Target, a nucleotidyltransferase domain-containing protein from Pseudomonadota: MRPSLAVKNNIDQLRAVLARHPVKNARLFGSASRGDDIDGSDLDILVEPTETTTLLDLARLKLELERLLGIGVDIATPRALPSDLAENLANDLKPL

Starting nanobody: QVQLVESGGGLVQAGGSLRLSCAASGSISRRDVLGWYRQAPGKQRELVATIFRSDIIKYADSVKGRFTISRDNAKNTVYLQMNSLKPEDTAVYYCRHTVVRLLDGTDYWGQGTQVTVSS

A model of the two together, with the target as the first chain:
């Protein structure tokens, strides 16, 4: 199943999962956001961690999303990316 | 701890081509951001191209259509194919590797390779 279709079919449950984890402002990026994703692609999600968010919290979020959607999920955070890339990503971001 | 070594620079006539390589001493993750920057004498270092997740690519307007960035994670290498070179492309070219962790990132820079384009 294409990642973009998996998101569309499960959007309410996806939002519920995100709300249960210490992250905010979740957005799609990459091929799923552009709509040029293919079957077998991973889903790329950008999230903002809170002041207390741990690596374990992000790992749990990844696993729960993969279980829900039946596809690979990659989590990214803005602080880990170069600032000049953040400007490029703004055009590709799709709010969840 | 990550060391980056650029190669493939040199002297070339206008209209010619060069391929730059940047070999990393450590593994390149799919999550990492790789890029090429350049600095001409008397100018500030400027972005040439970046690649994130193999499919999020940006080029400076001055090089679009002429330069192509690519990555080979199995070889820990990033490339810049430079075609239709112009004298204004003359600069020292640096690779940049941002090791992306979930909560932070760390930048590493190469020492640079000279590209000189004669008219």
């Amino acid at each position: 199943m294409r990642p973009s279709l998996a998101v569309k079919n499960n959007i309410d449950q996806l939002r519920a999962v995100l709300a249960r984890h210490p992250v905010k402002n979740a957005r799609l990026f990459g091929s799923a956001s552009r709509g040029d994703d293919i079957d077998g692609s991973d889903l790329d999600i950008l999230v903002e961690p809170t002041e207390t968010t741990t690596l374990l919290d992000l790992a749990r979020l990844k696993l729960e999303l993969e279980r829900l959607l039946g596809i690979g999920v990659d989590i990214a955070t803005p602080r880990a990316l170069p600032s000049d890339l953040a400007e490029n990503l703004a055009n590709d971001l799709k709010p969840l | 701890q990550v060391q980056l070594v650029e190669s493939g620079g040199g002297l070339v006539q206008a209209g010619g081509s060069l391929r730059l390589s940047c070999a990393a001493s450590g593994s390149i993750s799919r999550r990492d951001v790789l890029g090429w920057y350049r600095q001409a004498p008397g100018k500030q270092r400027e972005l040439v191209a970046t690649i994130f997740r193999s499919d999020i690519i940006k080029y400076a307007d001055s090089v679009k259509g002429r330069f192509t960035i690519s990555r080979d994670n199995a070889k820990n290498t990033v490339y810049l194919q430079m075609n239709s070179l112009k004298p204004e492309d003359t600069a020292v070219y640096y690779c940049r590797h941002t090791v992306v962790r979930l909560l932070d990132g760390t930048d590493y820079w190469g020492q640079g390779t000279q590209v000189t384009v004669s008219s």

The target site includes acidic Asp44, Asp74 and Asp84 and nonpolar residues such as Phe29, Leu55, Leu58, Leu81, Pro82 and Leu85. Every structure and outcome here is computed, not measured. Numbering is sequential along each chain, with no antibody scheme. Each step mutates the current lead, initially the starting nanobody.

## Step 1: positions 52 and 55

What does Phe52→Arg/Asp55→Ile do in CDR2? Predicted binding is sharply reduced. The variant has no reliable pose, so its contacts are unknown. Phe52 lies against target Phe29, Leu81 and Leu85, and Asp55 pairs with target Arg34. Putting charge on a greasy patch or removing that pairing could each be costly.

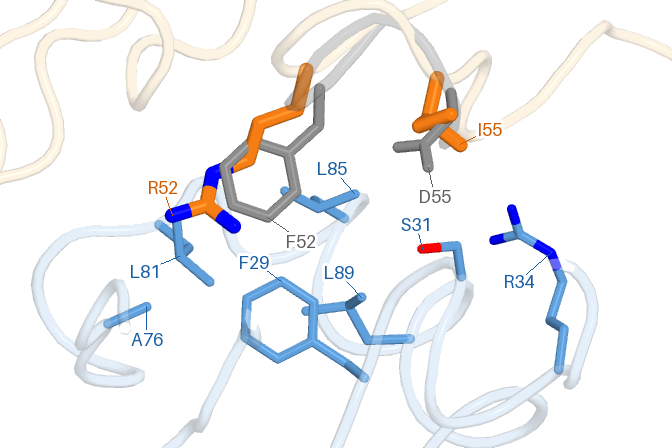
Phe52→Arg/Asp55→Ile, overlaid on the lead's pose near target Phe29, Arg34 and Leu85, with old side chains gray, new ones orange and target residues blue. In every panel, a dashed line is a polar contact in that particular model; the text counts only contacts that most of the models share.

## Step 2: positions 52 and 102

How does Phe52→Leu/Leu102→Phe fare? The pair is computed to be unfavorable. In the lead, CDR3's Leu102 rests on target Leu55, Leu58 and Ile75. Both positions stay hydrophobic, but the variant's placement is too uncertain to show which change matters.

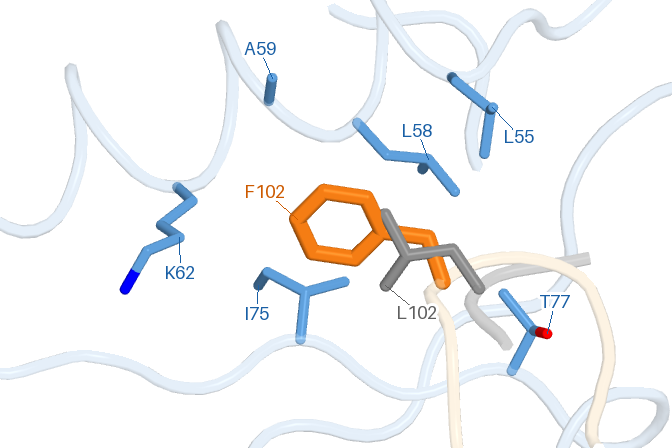
Leu102→Phe beside target Leu55, Leu58 and Ile75.

## Step 3: positions 53 and 105

What follows from Arg53→Ser/Gly105→Asn? The modelled interaction gets weaker. Arg53 covers target Phe29 and forms salt bridges with Asp44 and Asp74, whereas short, neutral serine holds no lasting contact. New hydrogen bonds to the target backbone, from Asn105 to Ala80 and Arg31 to Ile75, apparently cannot compensate.

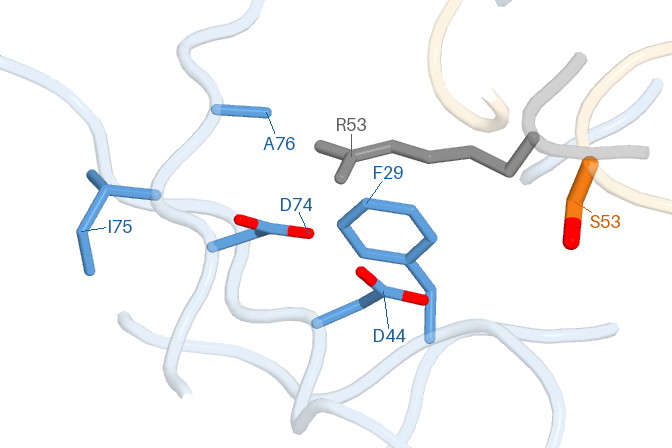
Arg53→Ser near target Phe29, Asp44 and Asp74.

## Step 4: positions 102 and 104

What happens with Leu102→Tyr/Asp104→Glu in CDR3? Predicted binding is improved, and this becomes the current lead. Tyrosine keeps leucine's packing and its backbone hydrogen bond to target Thr77, and also reaches target Ala59. Residue 104 only grazes the target either way, so the larger ring is the likelier contributor, though neither mutation is tested alone.

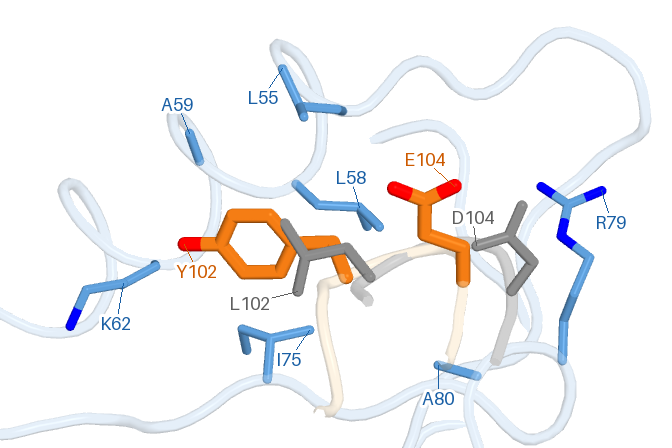
Leu102→Tyr/Asp104→Glu with target Leu55, Leu58, Ala59 and Ala80.

## Step 5: position 96

What about Arg96→Pro, at the base of CDR3? It is computed to be highly unfavorable, and no dependable pose emerges. Arginine lies against target Pro82 and pairs with Asp84. Proline cannot supply that charge and may also distort the backbone.

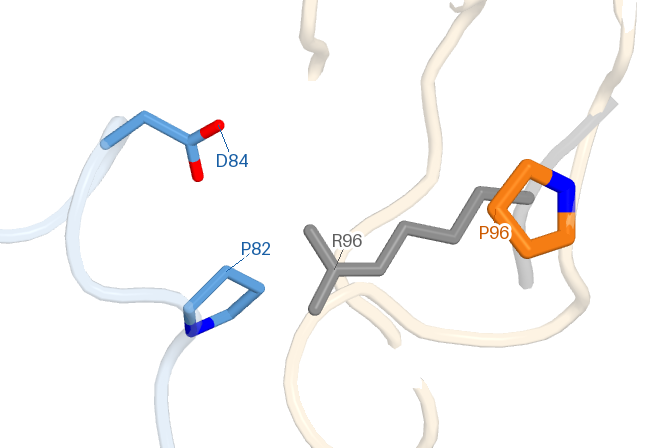
Arg96→Pro, overlaid on the lead's pose beside target Pro82 and Asp84.

## Step 6: positions 98 and 103

How does CDR3 respond to Thr98→Leu/Leu103→Gln? Predicted binding is reduced. Residue 98 touches target Pro82 either way. Glutamine hydrogen-bonds to the backbone of target Thr53 and meets Leu58 and Thr77, but gives up leucine's contacts with Pro49, Thr54, Leu55 and Arg79. The nanobody's Val100 also leaves target Leu81. Lost nonpolar packing plausibly outweighs the new bond.

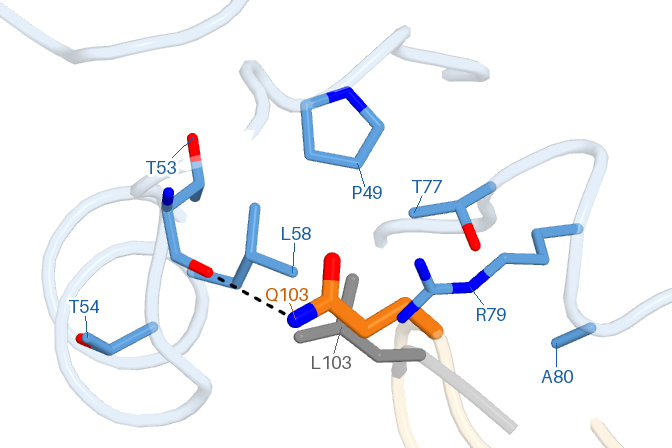
Leu103→Gln among target Pro49, Thr53, Leu58 and Thr77.

## Step 7: position 50

What does Thr50→Ile do in CDR2? The modelled interaction gets stronger, and the mutation is carried forward. Threonine only brushes target Leu85, while isoleucine settles against Pro82, Asp84 and Leu85. The larger, nonpolar side chain seems to fill spare room.

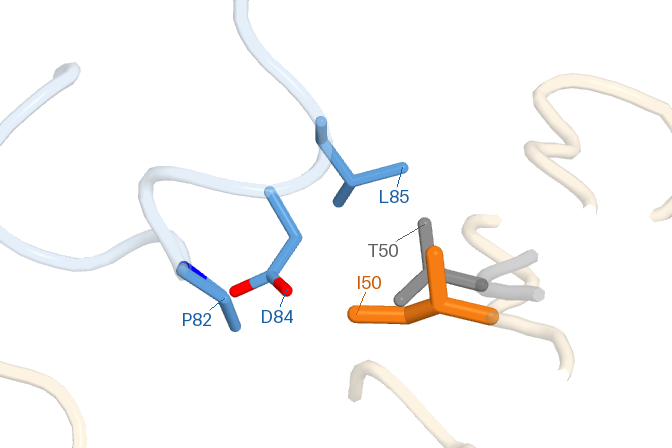
Thr50→Ile beside target Pro82, Asp84 and Leu85.

## Step 8: positions 30 and 103

Where does Arg30→Lys/Leu103→Tyr take the design? Predicted binding is greatly reduced. In CDR1, Arg30 bridges target Asp44 and Asp74, but lysine pairs with Asp42 instead, suggesting that charge alone cannot replace arginine's forked tip. Tyr103 gains target Thr53 and loses Leu55, while the nanobody's Tyr102 slips off Ala59. Either mutation could be responsible.

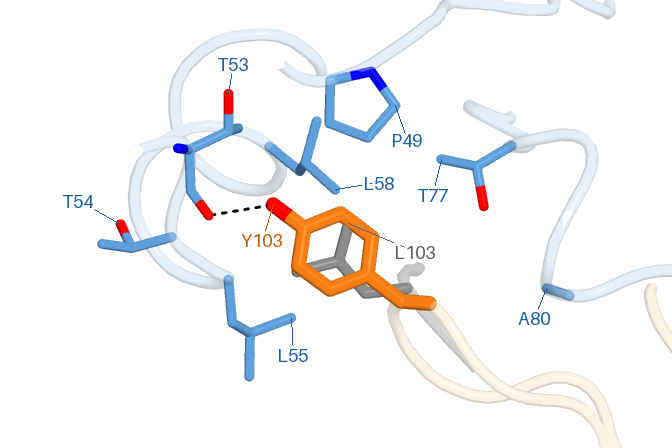
Leu103→Tyr near target Pro49, Thr53, Thr54 and Leu58.

## Step 9: position 33

What is the effect of Val33→Phe in CDR1? The modelled interaction gets much weaker. Valine sits on target Pro82 and Leu85, and the ring shifts to Leu81, Leu85 and Leu89. Despite some new contacts elsewhere, Arg30 loses both salt bridges and Ile50 leaves target Pro82. The extra bulk appears to push the nanobody out of register.

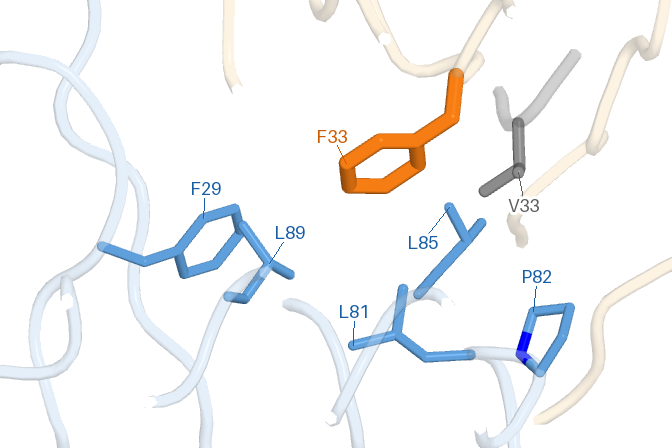
Val33→Phe among target Leu81, Pro82, Leu85 and Leu89.

## Step 10: positions 101 and 103

What comes of Arg101→Lys/Leu103→Ile? Predicted binding is essentially unchanged, so the current lead stays. Residue 101 is peripheral in both forms. Isoleucine keeps target Pro49 and Leu55 and trades Thr54 and Leu58 for Thr77, apparently an even exchange between similar side chains.

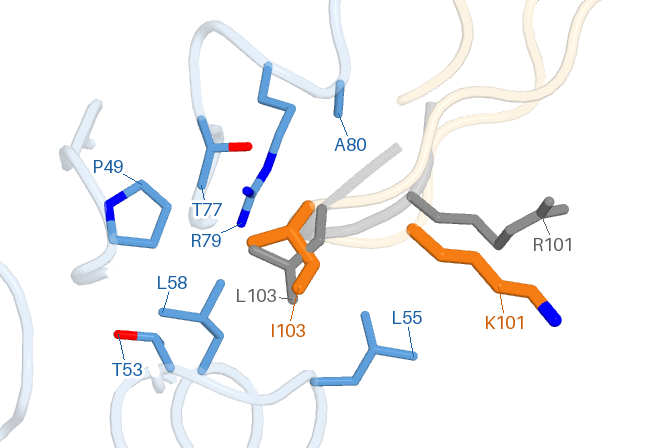
Arg101→Lys/Leu103→Ile near target Pro49, Leu55, Thr77 and Ala80.

## Step 11: positions 33 and 100

How does Val33→Ala/Val100→Gly turn out? It is computed to be unfavorable. Ala33 keeps target Pro82 but misses Leu85, Gly100 gives up target Leu81, and Tyr102 loses target Ala59. Trimming both valines probably leaves the nonpolar surface underpacked.

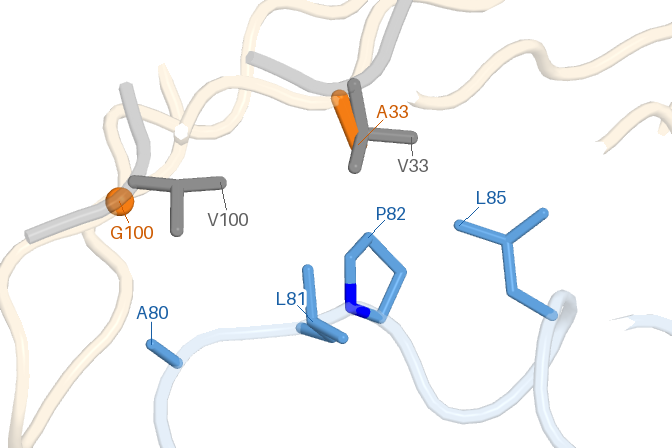
Val33→Ala/Val100→Gly beside target Leu81, Pro82 and Leu85.

## Step 12: position 102

What does Tyr102→Val do? The modelled interaction gets weaker. The backbone bond to target Thr77 survives, but valine reaches only Leu58, dropping Leu55, Ala59 and Ile75. Neighboring Leu103 also loses target Thr54. Valine looks too short to span this patch.

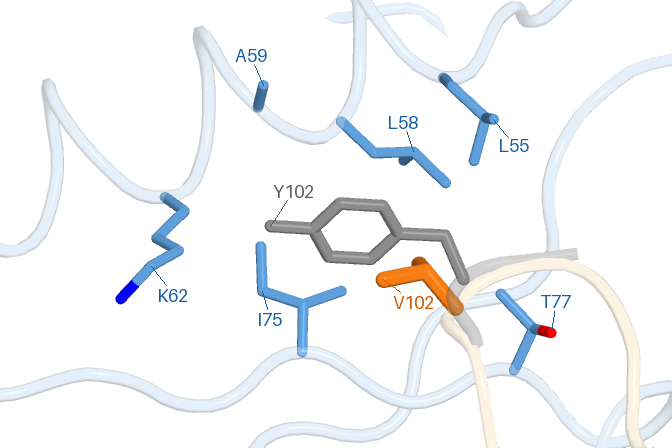
Tyr102→Val facing target Leu55, Leu58, Ala59 and Ile75.

## Step 13: positions 56 and 102

And Ile56→Val/Tyr102→His? Predicted binding is reduced by a wide margin. In CDR2, Ile56 spans target Phe29, Asn88, Leu89 and Asp92, but valine retains just Phe29. The smaller, polar His102 touches only target Leu55, without the Thr77 bond. Ile57 also loses its backbone bond to target Asn88. A new salt bridge from Lys58 to target Asp92 evidently cannot offset loosening in both loops.

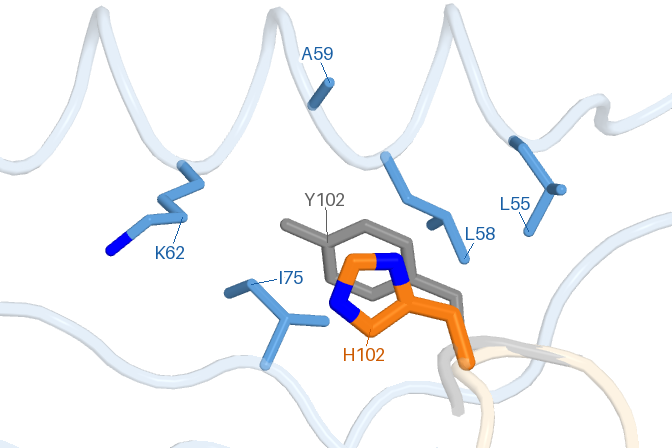
Tyr102→His near target Leu55, Leu58 and Ile75.

## Step 14: positions 30 and 102

What happens with Arg30→Asn/Tyr102→Trp? The pair is computed to be strongly unfavorable. Neutral asparagine cannot form Arg30's salt bridges, and tryptophan may be too bulky for tyrosine's place. With no trustworthy pose, both explanations remain guesses.

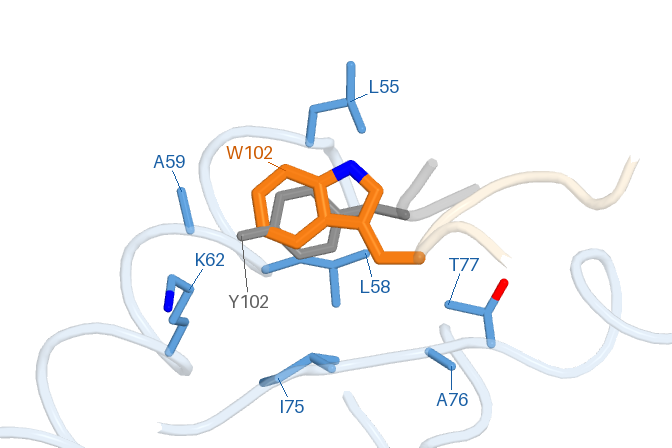
Tyr102→Trp beside target Leu55, Leu58, Ala59 and Ile75.

## Step 15: positions 101 and 102

How does Arg101→His/Tyr102→Glu compare? Predicted binding is reduced. Residue 101 still just skims target Ala80. Glutamate retains target Leu55, Leu58 and the Thr77 bond but loses Ala59 and Ile75, and its charge is probably ill suited to these nonpolar neighbors.

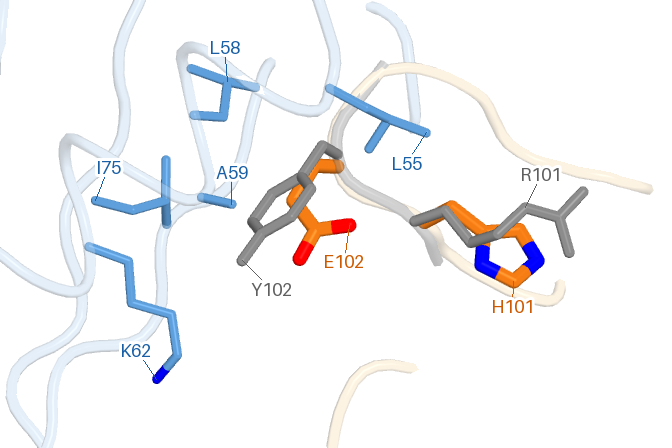
Arg101→His/Tyr102→Glu with target Leu55, Leu58, Ala59 and Ile75.

## Step 16: positions 57 and 103

What results from Ile57→Thr/Leu103→Phe? The modelled interaction gets far weaker. Phe103 keeps leucine's partners and adds target Thr53, Thr77 and Arg79, but residue 57 loses its backbone bond to target Asn88. Packing also shifts elsewhere: Val33 and Ile50 leave target Pro82, and Phe52 trades target Phe29 for Leu89. A local gain seems to come at the expense of overall fit.

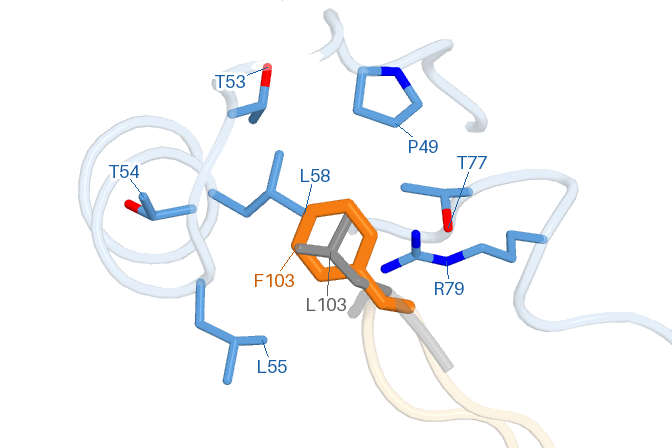
Leu103→Phe among target Pro49, Thr53, Leu55 and Arg79.

## Step 17: positions 52 and 55

What does Phe52→Tyr/Asp55→Asn do? It is computed to be favorable and becomes the current lead. Tyrosine preserves the ring's contacts with target Phe29, Leu81 and Leu85. Asparagine replaces the salt bridge to target Arg34 with a hydrogen bond and packing. In CDR3, Leu103 gains packing and a backbone bond with target Arg79. The contacts do not reveal which mutation drives the gain.

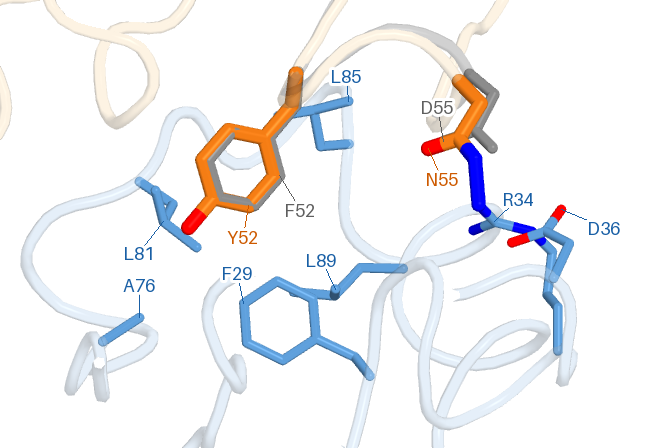
Phe52→Tyr/Asp55→Asn near target Phe29, Arg34, Leu81 and Leu85.

## What the target wants

The best design overall carries Thr50→Ile/Phe52→Tyr/Asp55→Asn/Leu102→Tyr/Asp104→Glu. Its interface is modelled with confidence, and its predicted binding is greatly improved over the start.

Final nanobody: QVQLVESGGGLVQAGGSLRLSCAASGSISRRDVLGWYRQAPGKQRELVAIIYRSNIIKYADSVKGRFTISRDNAKNTVYLQMNSLKPEDTAVYYCRHTVVRYLEGTDYWGQGTQVTVSS

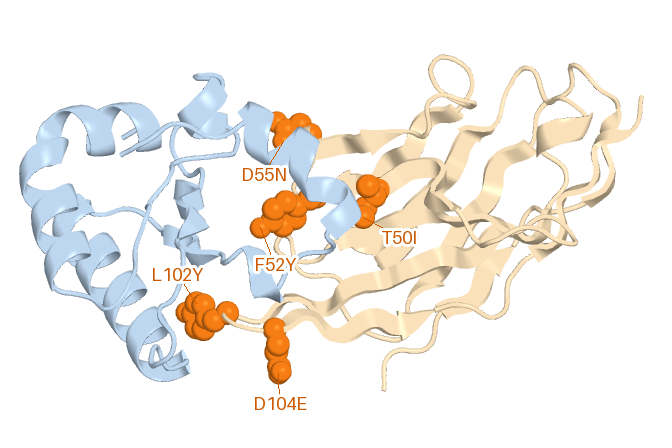
The final complex, with the target pale blue, the nanobody pale orange and mutated side chains as orange spheres.

The predictions favor arginines facing the target's acids: Arg30 at Asp44 and Asp74, Arg53 at Asp44, and Arg96 at Asp84. Around the target's Phe29 and its Leu81 to Leu89 stretch, they favor closely fitted packing, with valines at nanobody positions 33 and 100, isoleucines at 50 and 56, and an aromatic ring at 52. Ile57 holds target Asn88 through its backbone, and neutral Asn55 can serve opposite target Arg34.

Against the target helix bearing Leu55 and Leu58, the preference is for tyrosine at 102 and leucine or isoleucine at 103. Nanobody positions 101 and 104 contribute little contact.

The computed outcomes argue against replacing those arginines, enlarging residue 33, shrinking the packing side chains or putting charge on nonpolar patches. Rings at 103 also appear only in designs predicted to be much weaker. Many of these preferences rest on paired mutations, and the clearest evidence comes from the single changes at 33, 50, 96 and 102.